The target is prophage minor tail protein Z (GPZ) from Anaerotruncus colihominis.

Target sequence: MSSKTIKMQIRSYRKLIGDLRAIDERTAKAIKATVKDIKARAPSWISKAVVGVYNINKSEVTPASSSARRPQKKAASVRVSGETIDSIAITYMGRRLTPTHFDMKPKQRPWRSTKDERGRTVKRAKPYTVTAEIKGQRKGLGADVFLASSKGTGEIPFQRIGSGRTPIKAIKTLSVPQMLKNVQVEETIQGKLNEGLEERFNHHMSRQLGINIK

Starting minibinder sequence: EEDYYEEEEEEEYDEDDEDGGEYRFYGYTYRVPFSSKYFKKLMLKFFKRAFENGDISEDQYLKAKALIEANQ

Predicted structure:
């Protein structure tokens, strides 16, 4: 009936110090476990740091789930690599984002149905100004900015180049990699990594050596 | 009774049009700043705290410290 519980044993420090090779081996195991923990946790810390500065959904800046059965819409791809503490690397790749990622308003060209002088129903454009909130303050994108469909998808903001109806270009903001260069984001990430490394290292060292550090 | 509808045609544009899109992808590699020197500092801090808490003797602490400092 009873199942055995695996419990961490308190180890003798005299034996540990008397065997310097044992210290190296247990430390190496703790380091390996710490590396694994940091690799698993760091992307969440990075996404939290990004959304603490930029008004973008956290789900867009987290790694794609390997268990998801459908493609996930992400603002950037994320790769975590490295097997040693000094080789951990987290790489973000992405294109500059349209303002649609930053609570753009309106989300589509506003219109309403009205009647013309003959009683026929027609659509009339409503006046609008395109705004977005990239970092904590909502700003207009320009008086000549307009919304239009992109390759048959949702509407994004464009700006005309010159005096004609064309050519146009899509309004772009920054990419996730560029957000990561923001000083506040970098400082937040560094703080979380330092705190996390120390916490997880102490945890794994305590387990390997049978010490209860508080 | 059916009304005649005049609707403004929607225009579709290529988001990735070409004219200003020289930068297709940006990359950033955040390297975790955990040098072996920094990690050695964490190990020394761990053993120092263990000594201060009475979990190891001073002799045990000094031997661990010597091992860590020699290991480069």
């Amino acid at each position: 009936m009873s199942s055995k519980t695996i419990k961490m044993q308190i180890r003798s420090y005299r034996k540990l110090i008397g065997d310097l090779r044992a210290i190296d081996e247990r430390t190496a195991k703790a380091i390996k476990a710490t590396v694994k923990d940091i690799k698993a946790r760091a992307p969440s810390w990075i996404s939290k740091a990004v959304v603490g500065v930029y008004n973008i959904n956290k789900s867009e800046v987290t790694p794609a789930s390997s268990s998801a059965r459908r493609p996930q819409k992400k603002a950037a791809s994320v790769r975590v690599s490295g097997e040693t503490i000094d080789s951990i690397a987290i790489t973000y790749m992405g294109r500059r984002l349209t303002p649609t990622h930053f609570d753009m308003k309106p989300k589509q060209r506003p219109w309403r149905s009205t009647k013309d002088e003959r009683g026929r129903t027609v659509k009339r454009a409503k006046p609008y100004t395109v705004t977005a909130e990239i970092k904590g303050q909502r700003k207009g994108l320009g008086a000549d900015v307009f919304l239009a469909s992109s390759k048959g998808t949702g509407e994004i903001p464009f700006q005309r180049i010159g005096s004609g109806r064309t050519p146009i270009k899509a309004i772009k903001t920054l990419s996730v990699p560029q957000m990561l260069k923001n000083v506040q984001v970098e400082e937040t990430i560094q703080g979380k990594l330092n705190e996390g490394l120390e916490e997880r290292f102490n945890h794994h060292m305590s387990r390997q050596l049978g010490i209860n550090i508080k | 009774e059916e009304d005649y509808y005049e609707e403004e045609e929607e225009e579709e544009y290529d988001e990735d049009d070409e004219d200003g899109g020289e930068y297709r992808f940006y990359g950033y590699t955040y390297r975790v700043p955990f040098s072996s020197k920094y990690f050695k500092k964490l190990m020394l801090k761990f053993f120092k705290r263990a000594f201060e808490n009475g979990d190891i003797s001073e002799d045990q602490y000094l031997k661990a410290k010597a091992l860590i400092e020699a290991n480069q």

Every structure and binding outcome here is computed rather than measured.

Problem: In what direction, if any, does changing the binder's Leu42 to Gln move predicted binding?

Solution: Downward, so the starting design remains the running best. Leu42, in the binder's first helix, lies against target Leu197, Glu198 and Phe201. Gln keeps only the Glu198 contact, and the binder shifts. A polar amide probably makes a poor partner for the hydrophobic Leu197 and Phe201.

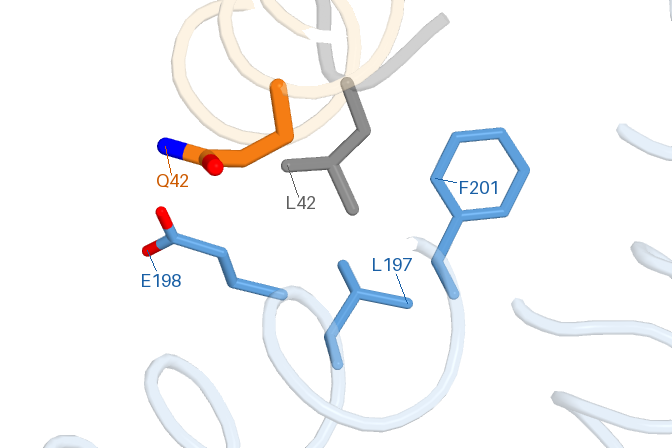
Leu42 to Gln beside target Leu197, Glu198 and Phe201, with the old side chain gray, the new one orange and target residues blue. The close-ups each come from a single predicted structure, whose polar contacts are dashed; the discussion ignores those that don't recur across predictions.

Problem: Quick question: do Glu6 to Asp and Tyr26 to Phe make the binder bind better in the model?

Solution: No, predicted binding stays about the same, and neither is kept. Binder loop position 6 has no steady target contact either way. In the binder's strand, Phe26 preserves Tyr26's backbone hydrogen bond with target Gly94 and its contacts with Arg96, Ser175, Pro177 and Gln178, suggesting that the hydroxyl is dispensable.

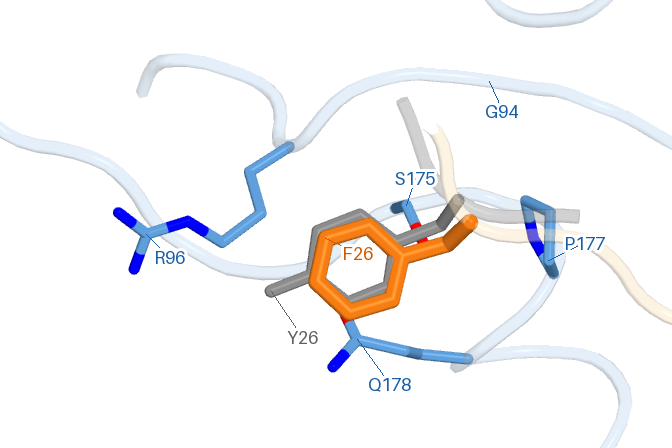
Tyr26 to Phe with target Gly94, Arg96, Ser175, Pro177 and Gln178.

Problem: Judge the Glu12 to Ser variant: does predicted binding drop?

Solution: Yes, it drops, and the variant is set aside. Glu12, in the binder's long opening loop, only grazes target Ser149 and Lys151, and Ser makes no lasting contact. The binder also repositions, separating its Phe46 from target Asn202. Such faint local contacts do not readily explain the decline.

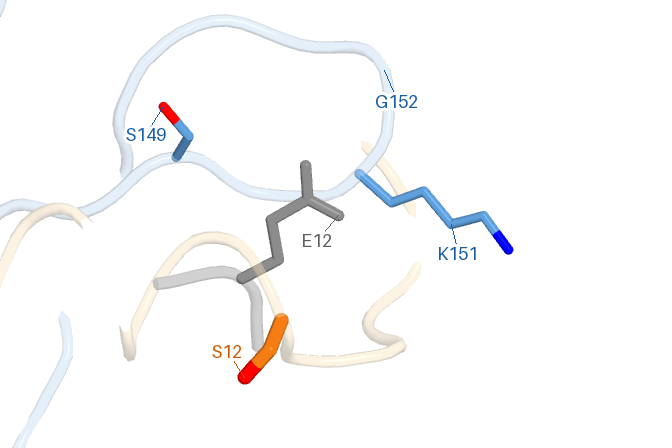
Glu12 to Ser near target Ser149, Lys151 and Gly152.

Problem: If you don't mind my asking, do Tyr26 to Phe and Gln60 to Glu reduce the binder's predicted hold?

Solution: No, the modelled hold is essentially unaffected, and the running best stands. Phe26 again reproduces the tyrosine's contacts. In the binder's second helix, Gln60 touches target Tyr13 and Ile17 and hydrogen-bonds to that tyrosine's backbone. Glu gives this up, apparently at little cost.

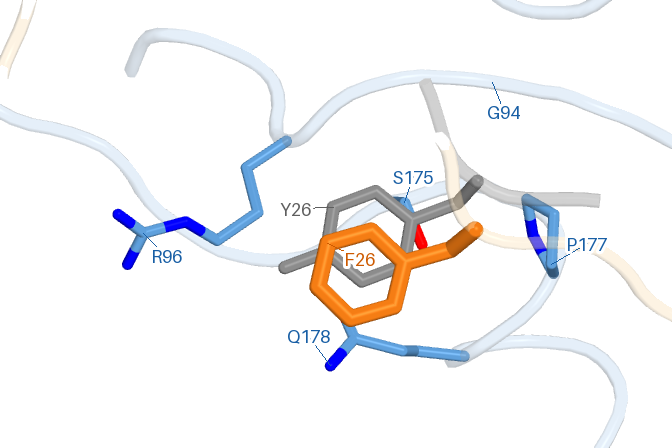
Tyr26 to Phe amid target Gly94, Arg96, Ser175, Pro177 and Gln178.

Problem: Which way, if any, do Glu7 to Lys and Phe46 to Tyr move predicted binding?

Solution: Neither way; it stays put, and both are left behind. Reversing the charge at binder loop position 7 removes a salt bridge with target Lys123. In the first helix, Tyr46 retains Phe46's contacts with target Asn202, Met205, Leu209 and Ile213, loses Ile211 and hydrogen-bonds to Ser206. Keeping an aromatic ring plausibly preserves most of the fit.

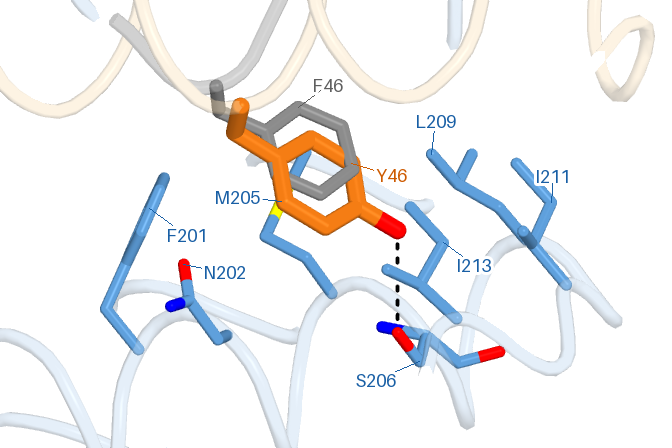
Phe46 to Tyr with target Asn202, Met205, Ser206, Leu209, Ile211 and Ile213.

Problem: Quick question: do Glu10 to Asp, Tyr23 to Arg and Arg24 to Lys improve modelled binding?

Solution: Yes, predicted binding goes up, making this the running best. All are binder loop substitutions. Glu10 sits near target Glu155, and the shorter Asp may relieve that repulsion. Arg23 brushes target Arg95, which Tyr23 does not, while Lys24 keeps Arg24's light touch there and also grazes Gly94. As the binder resettles, its Glu22 forms a salt bridge with target Arg96 and its Phe25 reaches Met93. No substitution can be credited individually.

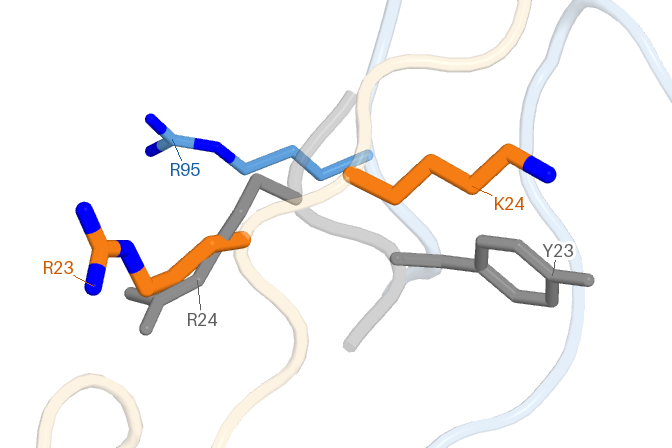
Arg24 to Lys and Tyr23 to Arg near target Arg95.

Problem: Judge the Tyr38 to Gln variant: does predicted binding drop?

Solution: No, it holds steady, and Tyr38 stays. This ring in the binder's first helix rests on target Leu197, whereas Gln finds no stable partner. Binder Phe34, Phe39 and Leu42 also meet Leu197 in the starting design, which may make the ring expendable.

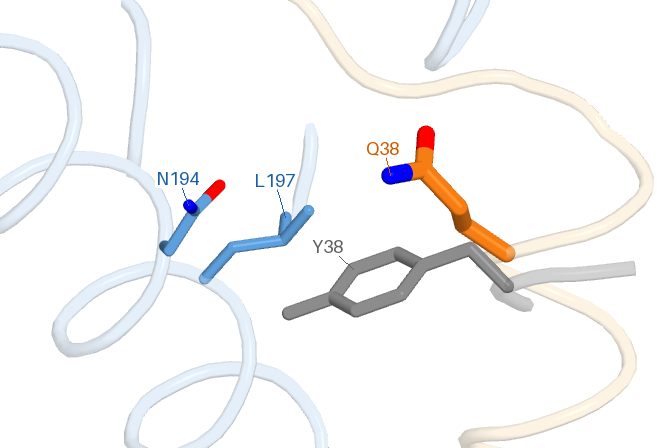
Tyr38 to Gln beside target Asn194 and Leu197.

Problem: May I ask whether Tyr5 to Arg, Lys24 to Tyr and Lys63 to Tyr weaken the predicted hold?

Solution: No, the computed hold is much the same, and none is adopted. In the binder's loops, Arg5 loses a glancing contact with target Arg124, and Tyr24 skims Gly94 and Arg95 just as Lys does. In the second helix, Tyr63 reaches target Leu20, which Lys63 does not, but the added hydrophobic contact brings no evident net benefit.

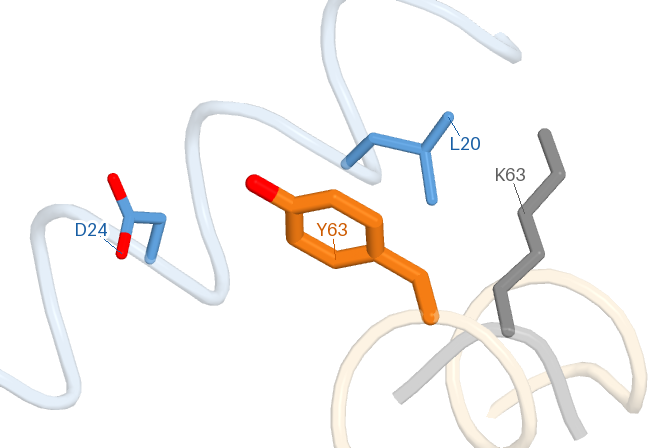
Lys63 to Tyr near target Leu20 and Asp24, with the old binder laid onto the new pose.

Problem: In what direction, if any, do Tyr30 to Ile and Asp55 to Ser move predicted binding?

Solution: Upward, and this variant becomes the running best. In the binder's strand, Tyr30 touches target Ile189. Ile keeps that contact and the backbone hydrogen bond with Ile90, and adds Ile46, Tyr92 and Leu180, so a compact, branched side chain seems to suit this hydrophobic hollow. In the loop between the binder's helices, Ser55 exchanges Asp55's contact with target Ile211 for a hydrogen bond to the Asn212 backbone. Either substitution could be responsible, and the gain comes although binder Val32 loses its backbone bond with target Ile88.

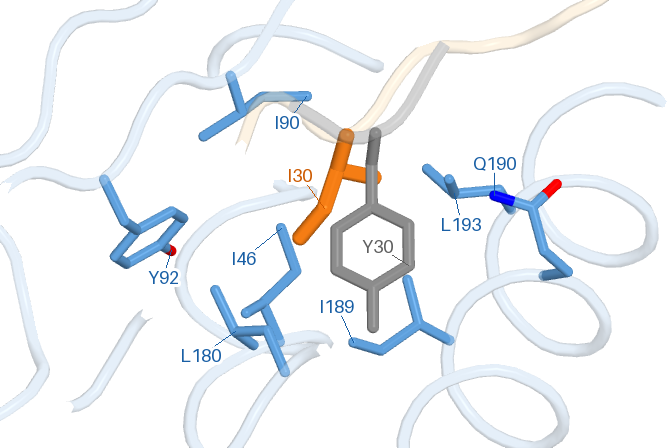
Tyr30 to Ile among target Ile46, Ile90, Tyr92, Leu180 and Ile189.

Problem: Quick question: does Val32 to Leu make the binder bind better in the model?

Solution: Yes, predicted binding rises, and Leu32 joins the running best. Just beyond the binder's strand, Val32 touches only target Ile88. Leu also reaches Lys39, Ile90 and Leu193, and restores the backbone hydrogen bond with Ile88. This substitution comes alone, and its longer hydrocarbon side chain probably fills space that Val leaves open.

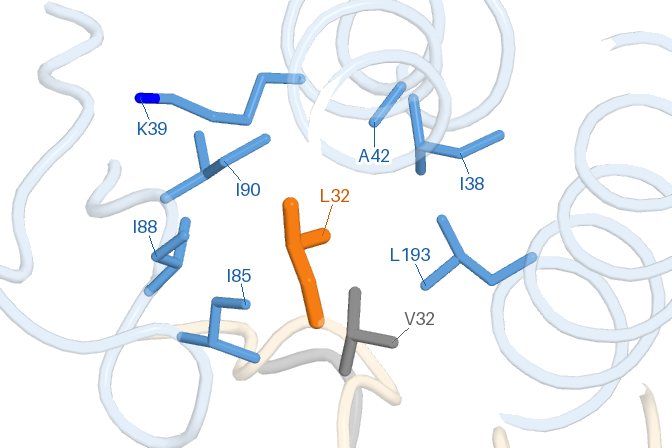
Val32 to Leu with target Lys39, Ile88, Ile90 and Leu193.

Problem: Judge the variant with Phe46 to Asn and Leu67 to Arg: does predicted binding drop?

Solution: Yes, it drops sharply, and the running best is unchanged. Binder Phe46 spans target Asn202, Met205, Ser206, Ile211 and Ile213. The small, polar Asn touches Met205 and hydrogen-bonds to Asn202 but lets go of the rest. In the second helix, Arg67 trades Leu67's contact with target Leu20 for a salt bridge with Asp24. Lost hydrophobic coverage is a plausible cause, though this variant cannot separate the substitutions.

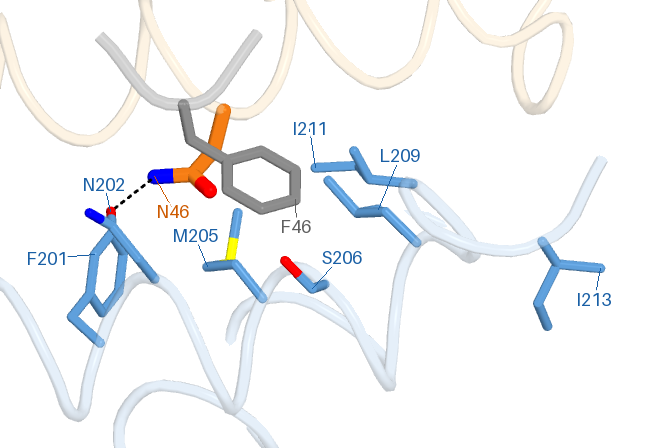
Phe46 to Asn with target Asn202, Met205, Ser206, Ile211 and Ile213.

Problem: If I may ask, do Phe25 to Trp, Arg31 to His and Arg49 to Lys reduce the predicted hold?

Solution: No, the modelled hold is about equal, so none carries forward. Just before the binder's strand, Trp25 adds target Met93 to Phe25's contacts with Gly94 and Arg95. Within the strand, His31 settles against target Ala89, which Arg31 merely skims. In the first helix, Lys49 keeps target Ile213 but loses Arg49's salt bridge with Glu198. These gains and losses may be minor or may cancel.

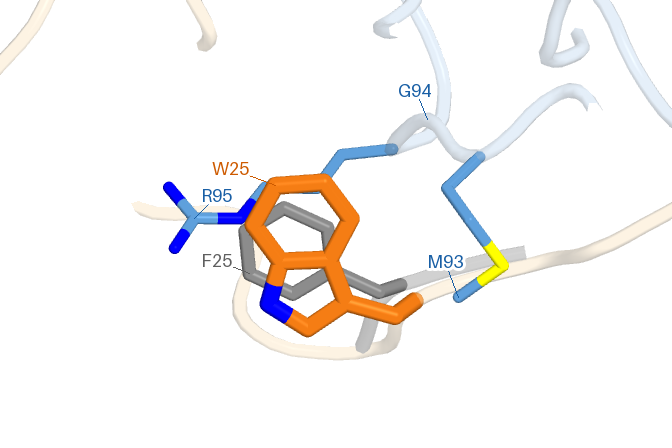
Phe25 to Trp beside target Met93, Gly94 and Arg95.

Problem: Which way, if any, do Phe46 to Asn, Leu67 to Arg and Asn71 to Ile move predicted binding?

Solution: Steeply downward, and all are discarded. Binder Asn46 again keeps only target Asn202 and Met205. In the second helix, Arg67 leaves target Leu20 for Ile23 and a hydrogen bond to the Ala22 backbone, while Ile71 meets Leu16 and Asp19, where Asn71 has no steady partner. These additions do not rescue the substitutions shared with the earlier variant.

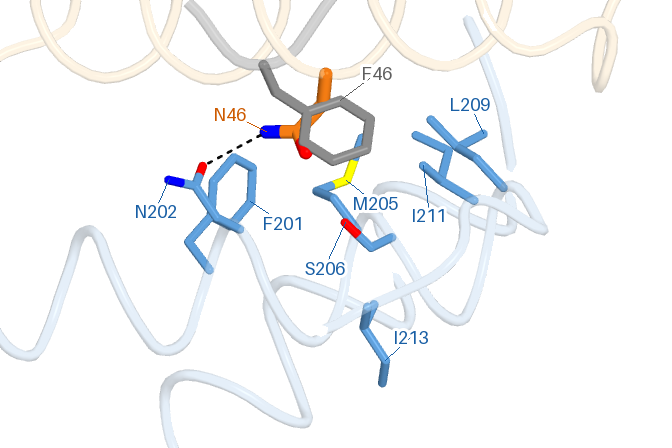
Phe46 to Asn facing target Asn202, Met205, Ser206, Ile211 and Ile213.

Problem: Quick question: do Arg49 to Lys and Leu67 to Arg improve modelled binding?

Solution: No, predicted binding stays about level, and the running best stands. Binder Lys49 preserves both the salt bridge with target Glu198 and the Ile213 contact. Arg67 stays against target Leu20 and adds a salt bridge with Asp24. Since Arg67 is tolerated here, Phe46 to Asn is the likelier cause of the earlier large losses.

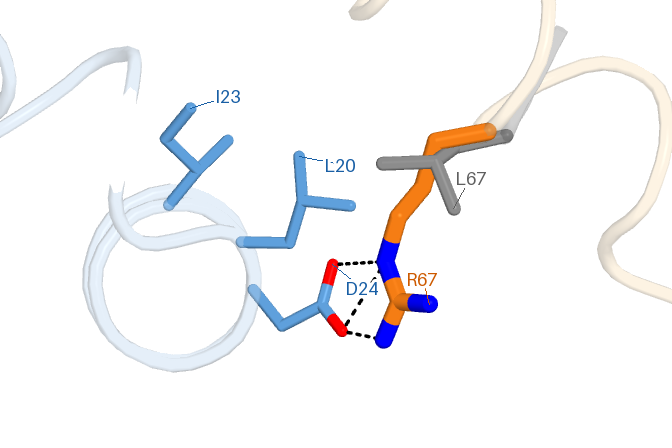
Leu67 to Arg near target Leu20, Ile23 and Asp24.

Problem: Judge the Tyr13 to Phe variant: does predicted binding drop?

Solution: No, it holds steady, and the binder keeps Tyr13. This loop residue touches target Phe146, Ala148, Phe158 and Ile168, and its backbone hydrogen-bonds with Ser149 and Ser150. Phe loses Phe146 and those bonds but retains the other contacts, so neither the hydroxyl nor the bonds seem essential.

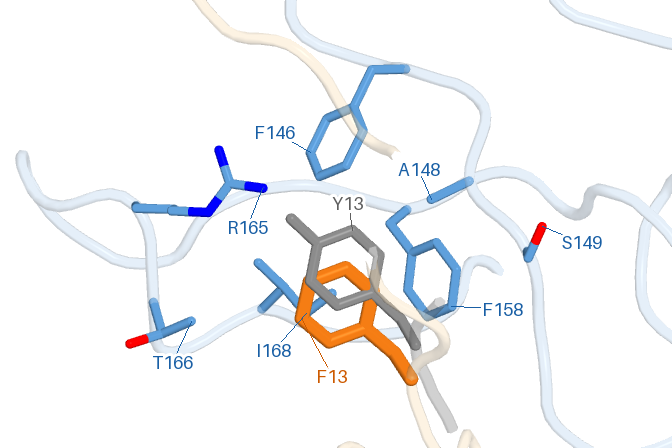
Tyr13 to Phe with target Phe146, Ala148, Ser149, Phe158 and Ile168.

Problem: I hope you don't mind my asking, but do Glu6 to Arg, Glu11 to Lys and Tyr13 to Trp reduce the predicted hold?

Solution: No, the computed hold is roughly unchanged, and none is kept. The charge reversals at binder positions 6 and 11 remove salt bridges with target Arg124 and Arg165, respectively. Trp13 retains none of Tyr13's contacts, and the binder shifts. That so much can go suggests these opening-loop contacts contribute little.

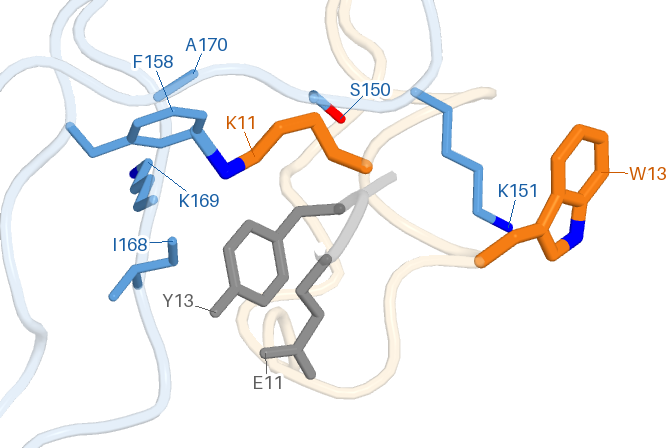
Tyr13 to Trp and Glu11 to Lys near target Ser150, Lys151, Phe158 and Ile168, with the old binder laid onto the new pose.

The best design overall combines Glu10 to Asp, Tyr23 to Arg, Arg24 to Lys, Tyr30 to Ile, Val32 to Leu and Asp55 to Ser. It is predicted to bind far better than the start, with a confidently modelled interface.

Final sequence: EEDYYEEEEDEEYDEDDEDGGERKFYGYTIRLPFSSKYFKKLMLKFFKRAFENGSISEDQYLKAKALIEANQ

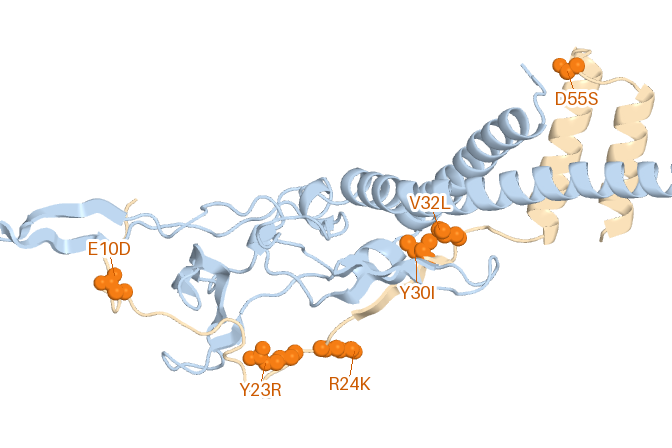
The whole final complex, with the target pale blue, the binder pale orange and side chains that differ from the start as orange spheres.

The predictions favor a binder that pairs its backbone with target Ile88, Ile90, Tyr92 and Gly94 and fills the neighboring hydrophobic surface. Leu at binder position 32 has the clearest support. Ile30 fits well, though it shares credit with Ser55, and position 26 accepts Tyr or Phe.

Along the binder's first helix, the models favor hydrophobic Leu42 against target Leu197 and Phe201, and an aromatic ring at position 46 against Met205 and Ile213. Binder Tyr28, Phe34, Phe39, Met43 and Phe47 add hydrophobic contacts, but their importance is untested.

The predictions argue against smaller or polar amide side chains at these anchors, specifically Gln42 and Asn46, and, for less clear reasons, against Ser12. Extra contacts from the second helix bring no evident gain, and the opening loop's salt bridges appear largely optional.